Substitutions in a minibinder against a bacterial DUF6933 domain-containing protein

The target, a DUF6933 domain-containing protein, has this sequence: MLAIQCTKKLKDELKIEFEDKELYNVDPLYSWHSHLFKYGRMKCVVIMNTLTRYNFILVGLKSKDFKDYERIVLEAIRENLLLDGATDEMVEKYFDKINQIIYLPTSSRPVISQMNEVITTFTWWIEDSTVEEVNRKLNDHPMLTLPKIYSGISMMDELNNL

The starting minibinder has 91 residues: SKKHRKEKKILLQLAIQNGALSEEEPGFTLDGKPFIVKQKDLDEVNKKIDIDEFLKVYKDYEEFSKAKNKDKKEFEKLSKKFKEQVDKYFK

Predicted complex (target, then binder):
């Protein structure tokens, strides 16, 4: 099972209903926080793993993308992990445990704060970089309050332990 | 790793004391409660890490990252210095 823990702005855009958190035992490695924000006229989504804080940004989403959000998110997770050095085996093992997607409200103030920091960093780096270049750098930027400091290292370590 | 956990914990506590971090700040993840850093522990960490330099860089970065109307060039400078300090001791 994979949980999408999203903000109200994103919930409203997706036109989905939240599940009851008490009915599910959510593994935080299989939970992702998501927040809709605007950059200029573009709709963007920051996506952050609840356990590892591994993150990336989707840019320029259109109405049709939000109707197909689950496929887009799963493909984006897979693609970003591979580009950041995960092996095909690591990614396959991760996705083999995903048999359904549920939507939950956000539940972690530390993760929300770190998503806001990532958005700020994105808005500064994107002026001189491509979206892909920004997404490749985000998980190597230190977060001293994070137990393993670097979200990229944290995520790869978790995938290696599957 | 486990060997850097003590140094990081002490630096975070000192960052609270110097005002770079608040205990109530979202994203704050100290293990346990705030504590008084003893001189012995300061001396041990200072053998491995230039505490004064690290805390100044961290404070400048955190205060600027929370400020409104910040200069992009100054943010890039402070962000780079912070990353260099953390990479030096913890990567």
């Amino acid at each position: 099972m994979l949980a999408i823990q999203c903000t109200k702005k994103l919930k409203d855009e997706l036109k989905i209903e939240f599940e009851d958190k008490e009915l599910y035992n959510v593994d935080p490695l299989y939970s992702w926080h998501s927040h809709l924000f605007k950059y200029g006229r573009m709709k963007c989504v920051v996506i952050m793993n609840t356990l590892t804080r591994y993150n990336f940004i989707l840019v320029g989403l259109k109405s049709k993308d939000f109707k197909d959000y689950e496929r887009i998110v799963l493909e984006a997770i897979r693609e970003n992990l591979l580009l950041d050095g995960a092996t095909d085996e690591m990614v396959e093992k991760y996705f083999d445990k995903i048999n359904q997607i549920i939507y939950l409200p956000t539940s972690s103030r530390p993760v929300i704060s770190q998503m806001n920091e990532v958005i700020t960093t994105f808005t500064w780096w994107i002026e001189d970089s491509t979206v892909e270049e920004v997404n490749r750098k985000l998980n190597d930027h230190p977060m001293l309050t994070l137990p393993k400091i670097y979200s990229g290292i944290s995520m790869m370590d978790e995938l290696n332990n599957l | 790793s486990k060997k850097h956990r003590k140094e990081k914990k002490i630096l975070l506590q000192l960052a609270i004391q110097n005002g770079a971090l608040s205990e109530e700040e979202p994203g704050f993840t100290l293990d346990g409660k705030p504590f008084i850093v003893k001189q012995k522990d300061l001396d041990e960490v200072n053998k491995k890490i230039d505490i004064d330099e690290f805390l100044k860089v961290y404070k400048d970065y955190e205060e600027f990252s929370k400020a409104k109307n910040k200069d992009k060039k100054e943010f890039e400078k402070l962000s780079k210095k912070f990353k260099e300090q953390v990479d030096k001791y913890f990567k």

The target site includes helical residues such as Arg109, Trp124, Glu127 and Asp140, and a loop from His141 to Tyr150. The binder meets it with helices 1, 3 and 4 and its own loops. Residues numbered above 91 always belong to the target. All structures and binding effects here are computed, and none is measured.

The first round changes the binder by Phe82→Met, and this variant is predicted to bind less strongly than the start. Phe82, on helix 4, rests against target Pro142, whereas the methionine variant cannot be placed reliably. A flat ring may suit proline better than a flexible chain does. The start remains the running best.

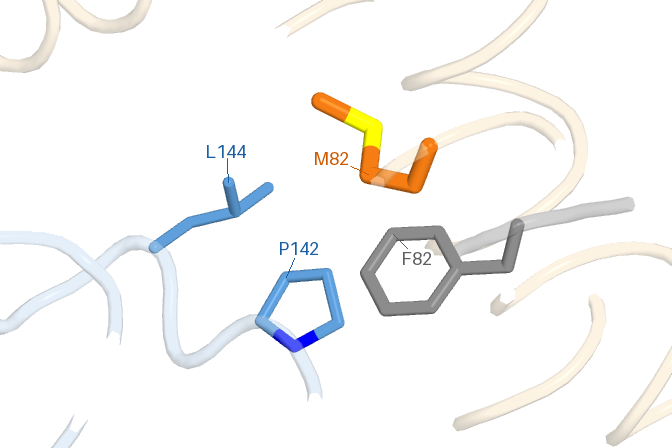
Phe82→Met near target Pro142 and Leu144, with the old side chain gray, the new one orange and target residues blue. Here and below, any dashes link polar atoms that lie close in one sampled model; the description keeps to bonds found in a majority of the models.

What Glu62→Lys does to predicted binding is strengthen it. The glutamate on binder helix 3 has no steady partner, while lysine forms a salt bridge with target Glu117. Matching that negative charge appears to outweigh the loss of the bridge from binder Lys72 to target Asp128. This variant becomes the running best.

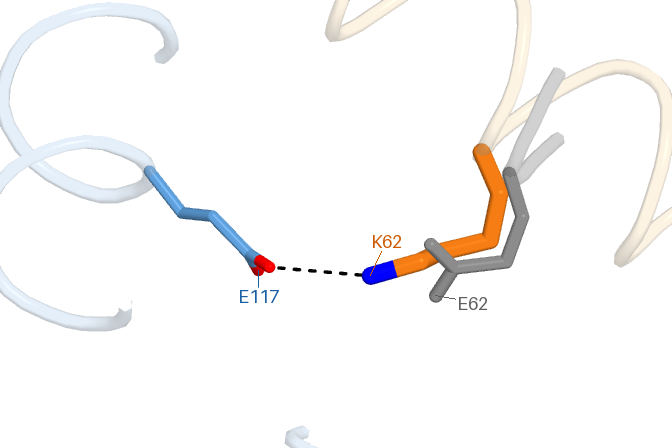
Glu62→Lys beside target Glu117.

Next comes Tyr58→Pro/Lys72→Ile, whose modelled binding is far weaker than that of the running best. Binder Tyr58 had lain against target Leu144, and binder Lys72 against Trp124 while pairing with Glu127. The variant has no trustworthy placement. Proline may disrupt helix 3, and isoleucine cannot form a salt bridge, but their effects cannot be separated. Both are dropped.

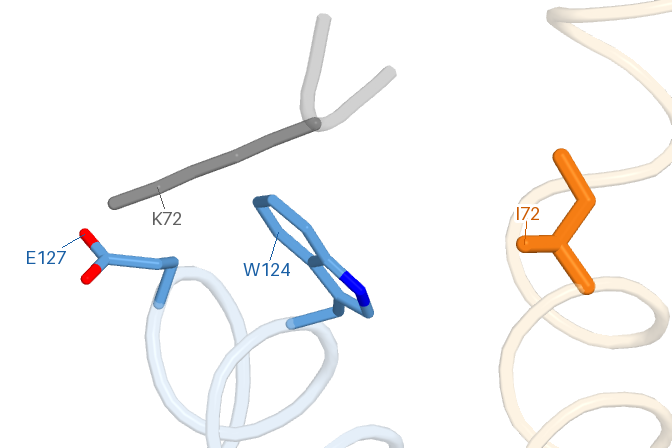
Lys72→Ile with target Trp124 and Glu127, the variant overlaid on the earlier design's pose.

With Lys70→Leu, predicted affinity roughly holds. In this comparison, either side chain at this binder loop position only grazes target Trp124, so a more hydrophobic residue presumably has little surface to bury. Lysine stays.

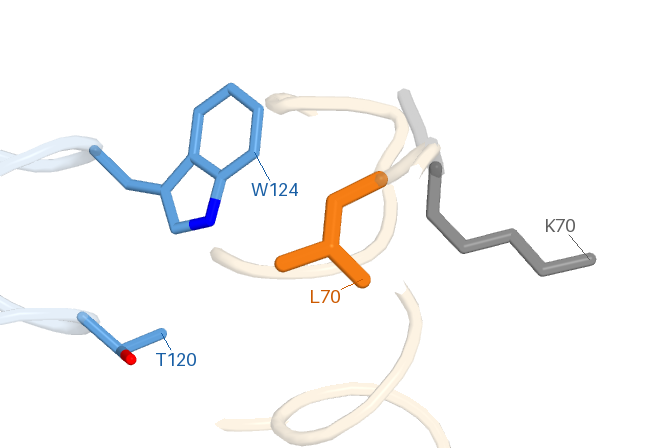
Lys70→Leu with target Thr120 and Trp124.

For Glu76→Asp, the computed verdict is that binding is stabilized. The glutamate on binder helix 4 has no consistent contact, and the shorter aspartate sits near target Asp128, a like-charge pairing that does not explain a gain. The benefit may be indirect, since binder Lys72 now lies against Asp128 and recovers its salt bridge. Asp76 joins Lys62 in the running best.

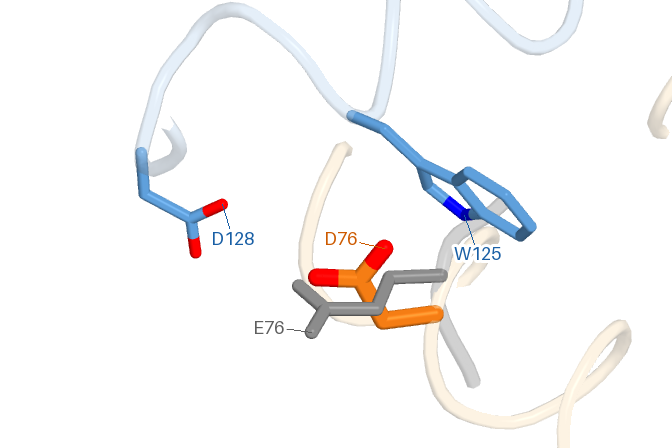
Glu76→Asp with target Trp125 and Asp128.

Checked computationally, Asn69→Tyr looks like a downgrade. Both residues merely brush target Trp124 from a binder loop. Elsewhere, binder Tyr61 and Lys70 gain packing, but binder Pro26 leaves Arg109 and Asp87 loses a backbone hydrogen bond to Tyr150. Nothing local explains the result, and asparagine is kept.

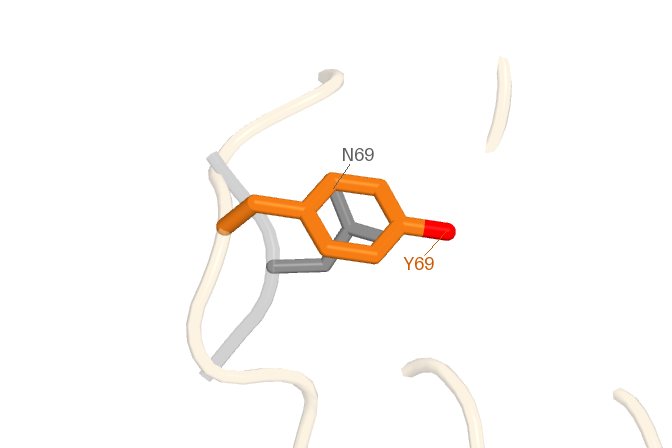
Asn69→Tyr, with no target residue near enough to draw.

The Pro26→Val variant is predicted to bind about as strongly as the running best. This binder loop position gives up its packing against target Arg109 for a light touch on Thr145, while binder Phe28 settles against Pro110. The changes may cancel, and the running best is unchanged.

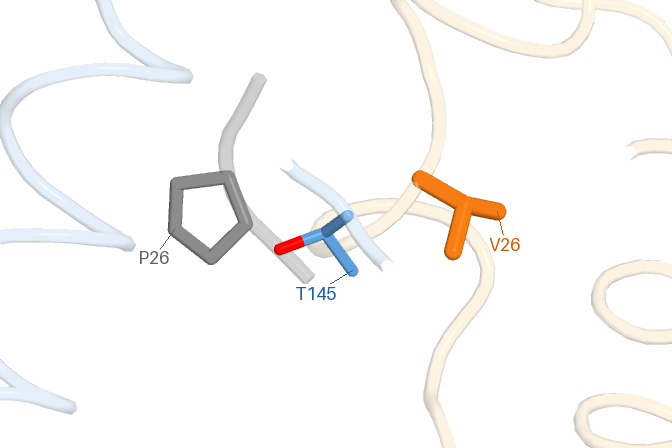
Pro26→Val with target Thr145, the old binder overlaid on the new pose.

The expected effect of Gly27→Asn is to weaken binding. Glycine only skims target Pro110, whereas asparagine packs against Thr145, and binder Phe28 and Phe75 gain contacts with target Arg53 and Thr121. Added contacts do not explain a loss; perhaps the binder loop needs glycine's backbone freedom. Glycine stays.

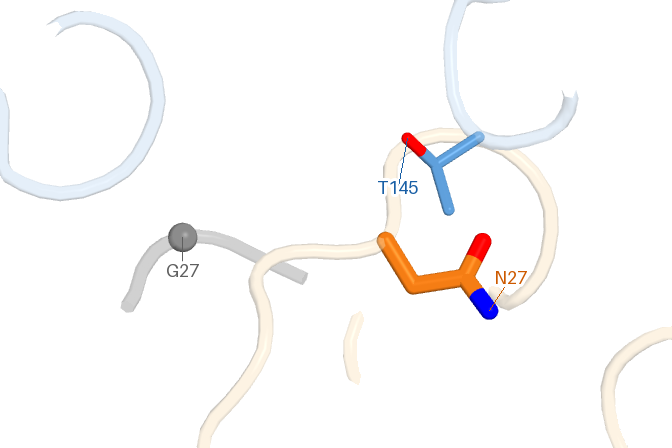
Gly27→Asn with target Thr145, the old binder overlaid on the new pose.

The following round assesses Asp71→Gly/Val86→Ser, and its predicted binding is far weaker than that of the running best. Binder loop position 71 hardly meets target Trp124 either way. On helix 4, serine keeps valine's contact with Pro142 but trades packing against Tyr150 for a backbone hydrogen bond. Despite new packing elsewhere, binder Lys8 loses its hold on Leu146, Pro147 and Ile149. A polar serine may fit this nonpolar patch poorly, though glycine could also loosen its loop. Neither is kept.

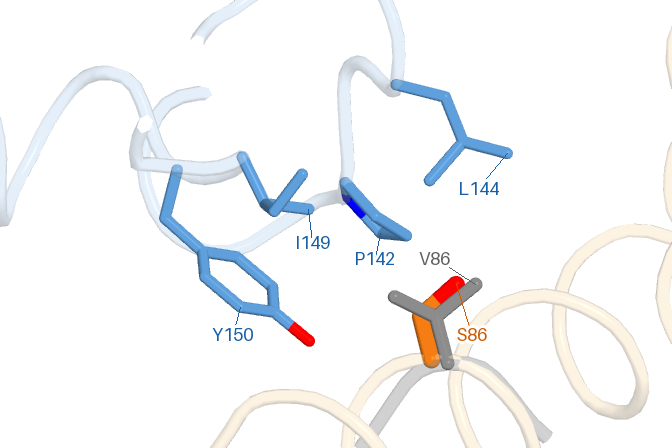
Val86→Ser with target Pro142, Leu144, Ile149 and Tyr150.

As a result of Phe28→Lys, modelled affinity decreases. Phenylalanine lightly touches target Thr145, lysine finds no stable partner, and binder Pro26 loses contact with Arg109. The ring may help shape this binder loop, and it is retained.

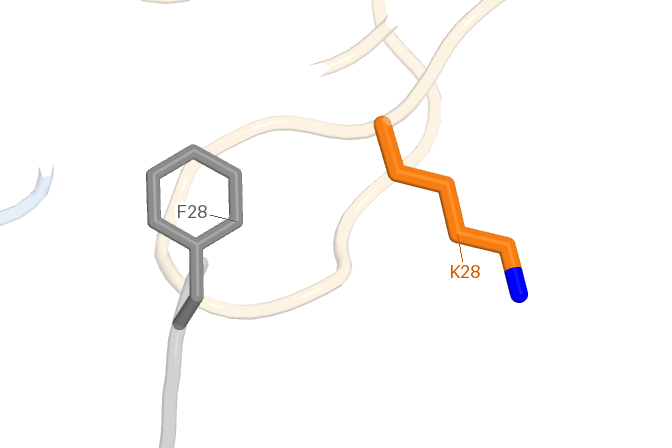
Phe28→Lys, the old binder overlaid on the new pose, with no target residue near enough to draw.

On Tyr61→Phe, the predicted verdict is destabilizing for binding. Tyrosine on binder helix 3 hydrogen-bonds to target His141, which phenylalanine scarcely reaches. Because the two differ only by a hydroxyl, that bond is the likely cause, and new packing of binder Phe75 against Thr121 does not compensate. Tyrosine stays.

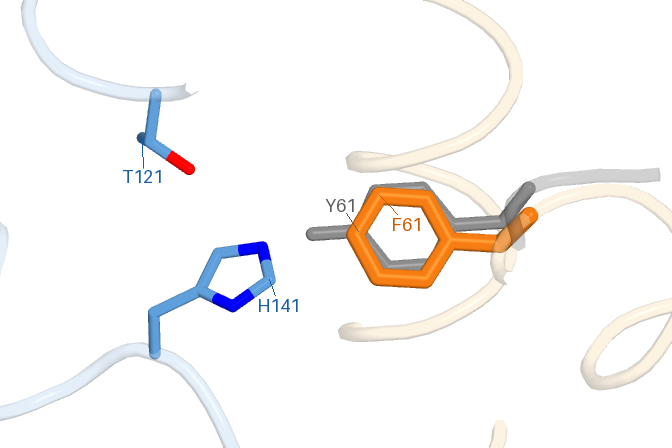
Tyr61→Phe with target Thr121 and His141.

In silico, Phe28→Leu/Ser79→His looks like a step down. Binder position 28 still just brushes target Thr145. On helix 4, histidine turns serine's faint contact with His141 into a hydrogen bond and leans on Trp125. Among other rearrangements, binder Tyr61 loses its own bond to His141, and binder Lys83 its bond to the Asp140 backbone. Histidine may displace a better partner, but either substitution could be responsible. Both are set aside.

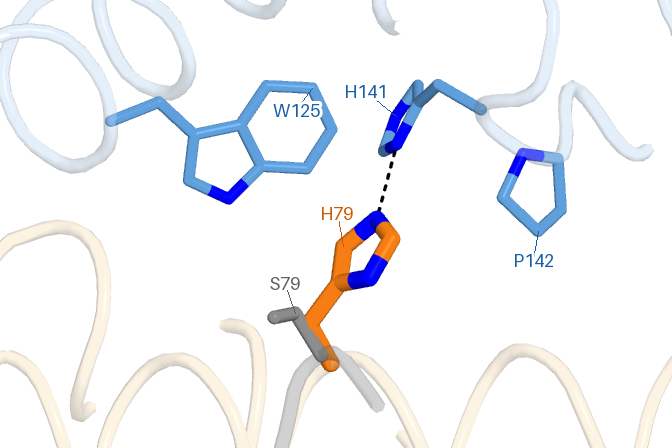
Ser79→His with target Trp125, His141 and Pro142.

The Lys8→Phe variant is expected to bind less strongly. From binder helix 1, lysine lies along target Leu144 and Ile149 and hydrogen-bonds to the backbone of Leu146 and Pro147. A phenyl ring cannot donate those bonds and makes no lasting contact, while binder Leu12 also loses Leu144. Lysine, whose chain and tip both seem useful, remains.

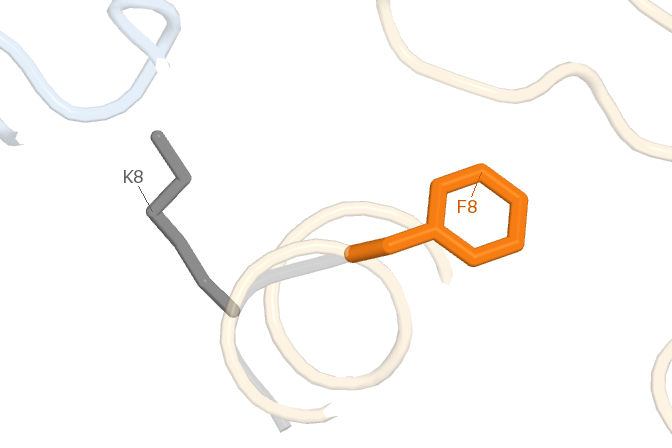
Lys8→Phe, the old binder overlaid on the new pose, with no target residue near enough to draw.

What Phe54→His does to computed binding is weaken it greatly. Phenylalanine on binder helix 3 presses against target Leu144, and the more polar histidine holds no contact. The binder shifts, its Ile16, Phe82 and Val86 meet Leu144, and its Lys8 loses its bonds to the target backbone. This suggests that Phe54 helps seat the whole interface, and it is kept.

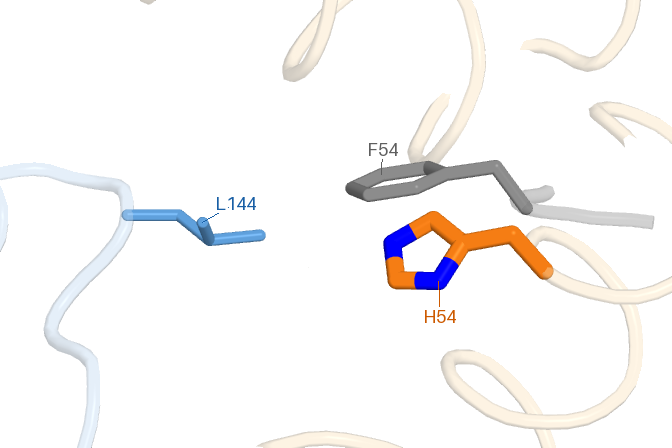
Phe54→His with target Leu144.

For Pro26→Val/Ser65→Ile, predicted binding is stronger than that of the running best. On binder helix 3, serine hardly reaches target Thr120, while isoleucine packs against Thr120 and Glu117. Valine only grazes Pro110 and Thr145, and binder Glu24 takes over Arg109 with a salt bridge. Since Pro26→Val alone is about neutral, Ile65 probably supplies the gain, by itself or together with valine. Both are carried forward.

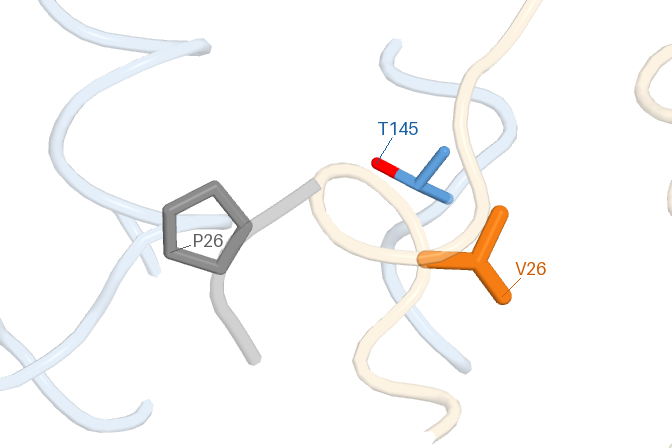
Pro26→Val with target Thr145, the old binder overlaid on the new pose.

The best design overall carries Pro26→Val/Glu62→Lys/Ser65→Ile/Glu76→Asp. It has a confidently modelled interface and is predicted to bind far better than the start: SKKHRKEKKILLQLAIQNGALSEEEVGFTLDGKPFIVKQKDLDEVNKKIDIDEFLKVYKDYKEFIKAKNKDKKEFDKLSKKFKEQVDKYFK

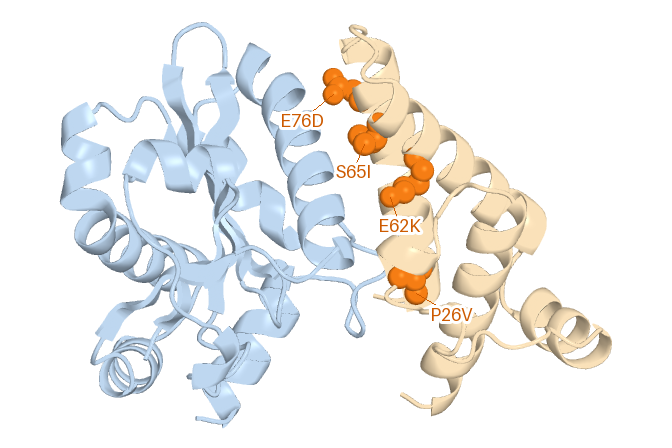
The final complex, with the target pale blue, the binder pale orange and side chains that differ from the start as orange spheres.

The predictions favor a binder that surrounds the target's loop with nonpolar side chains: Leu12, Phe54 and Tyr58 against Leu144, Phe82 and Val86 against Pro142, and Phe90 against Ile149. They also favor specific polar partners there, namely binder Lys8 for the loop backbone and the Tyr61 hydroxyl for His141. Along the target's helices, they favor lysines facing acidic residues, with binder Lys62 at Glu117 and Lys72 at Asp128, the latter perhaps helped by aspartate at position 76. A hydrophobic side chain at binder position 65 appears to suit Thr120. Binder Lys83 and Lys91 pair with Asp140, although no round tests them.

The predictions disfavor replacing binder Lys8, Phe54, Tyr61 or Phe82 with the residues tried here and, less certainly, putting proline in helix 3 or serine at position 86. Binder loop residues Gly27, Phe28 and Asn69 also deserve care, because substitutions there lower predicted affinity even though the original residues scarcely touch the target.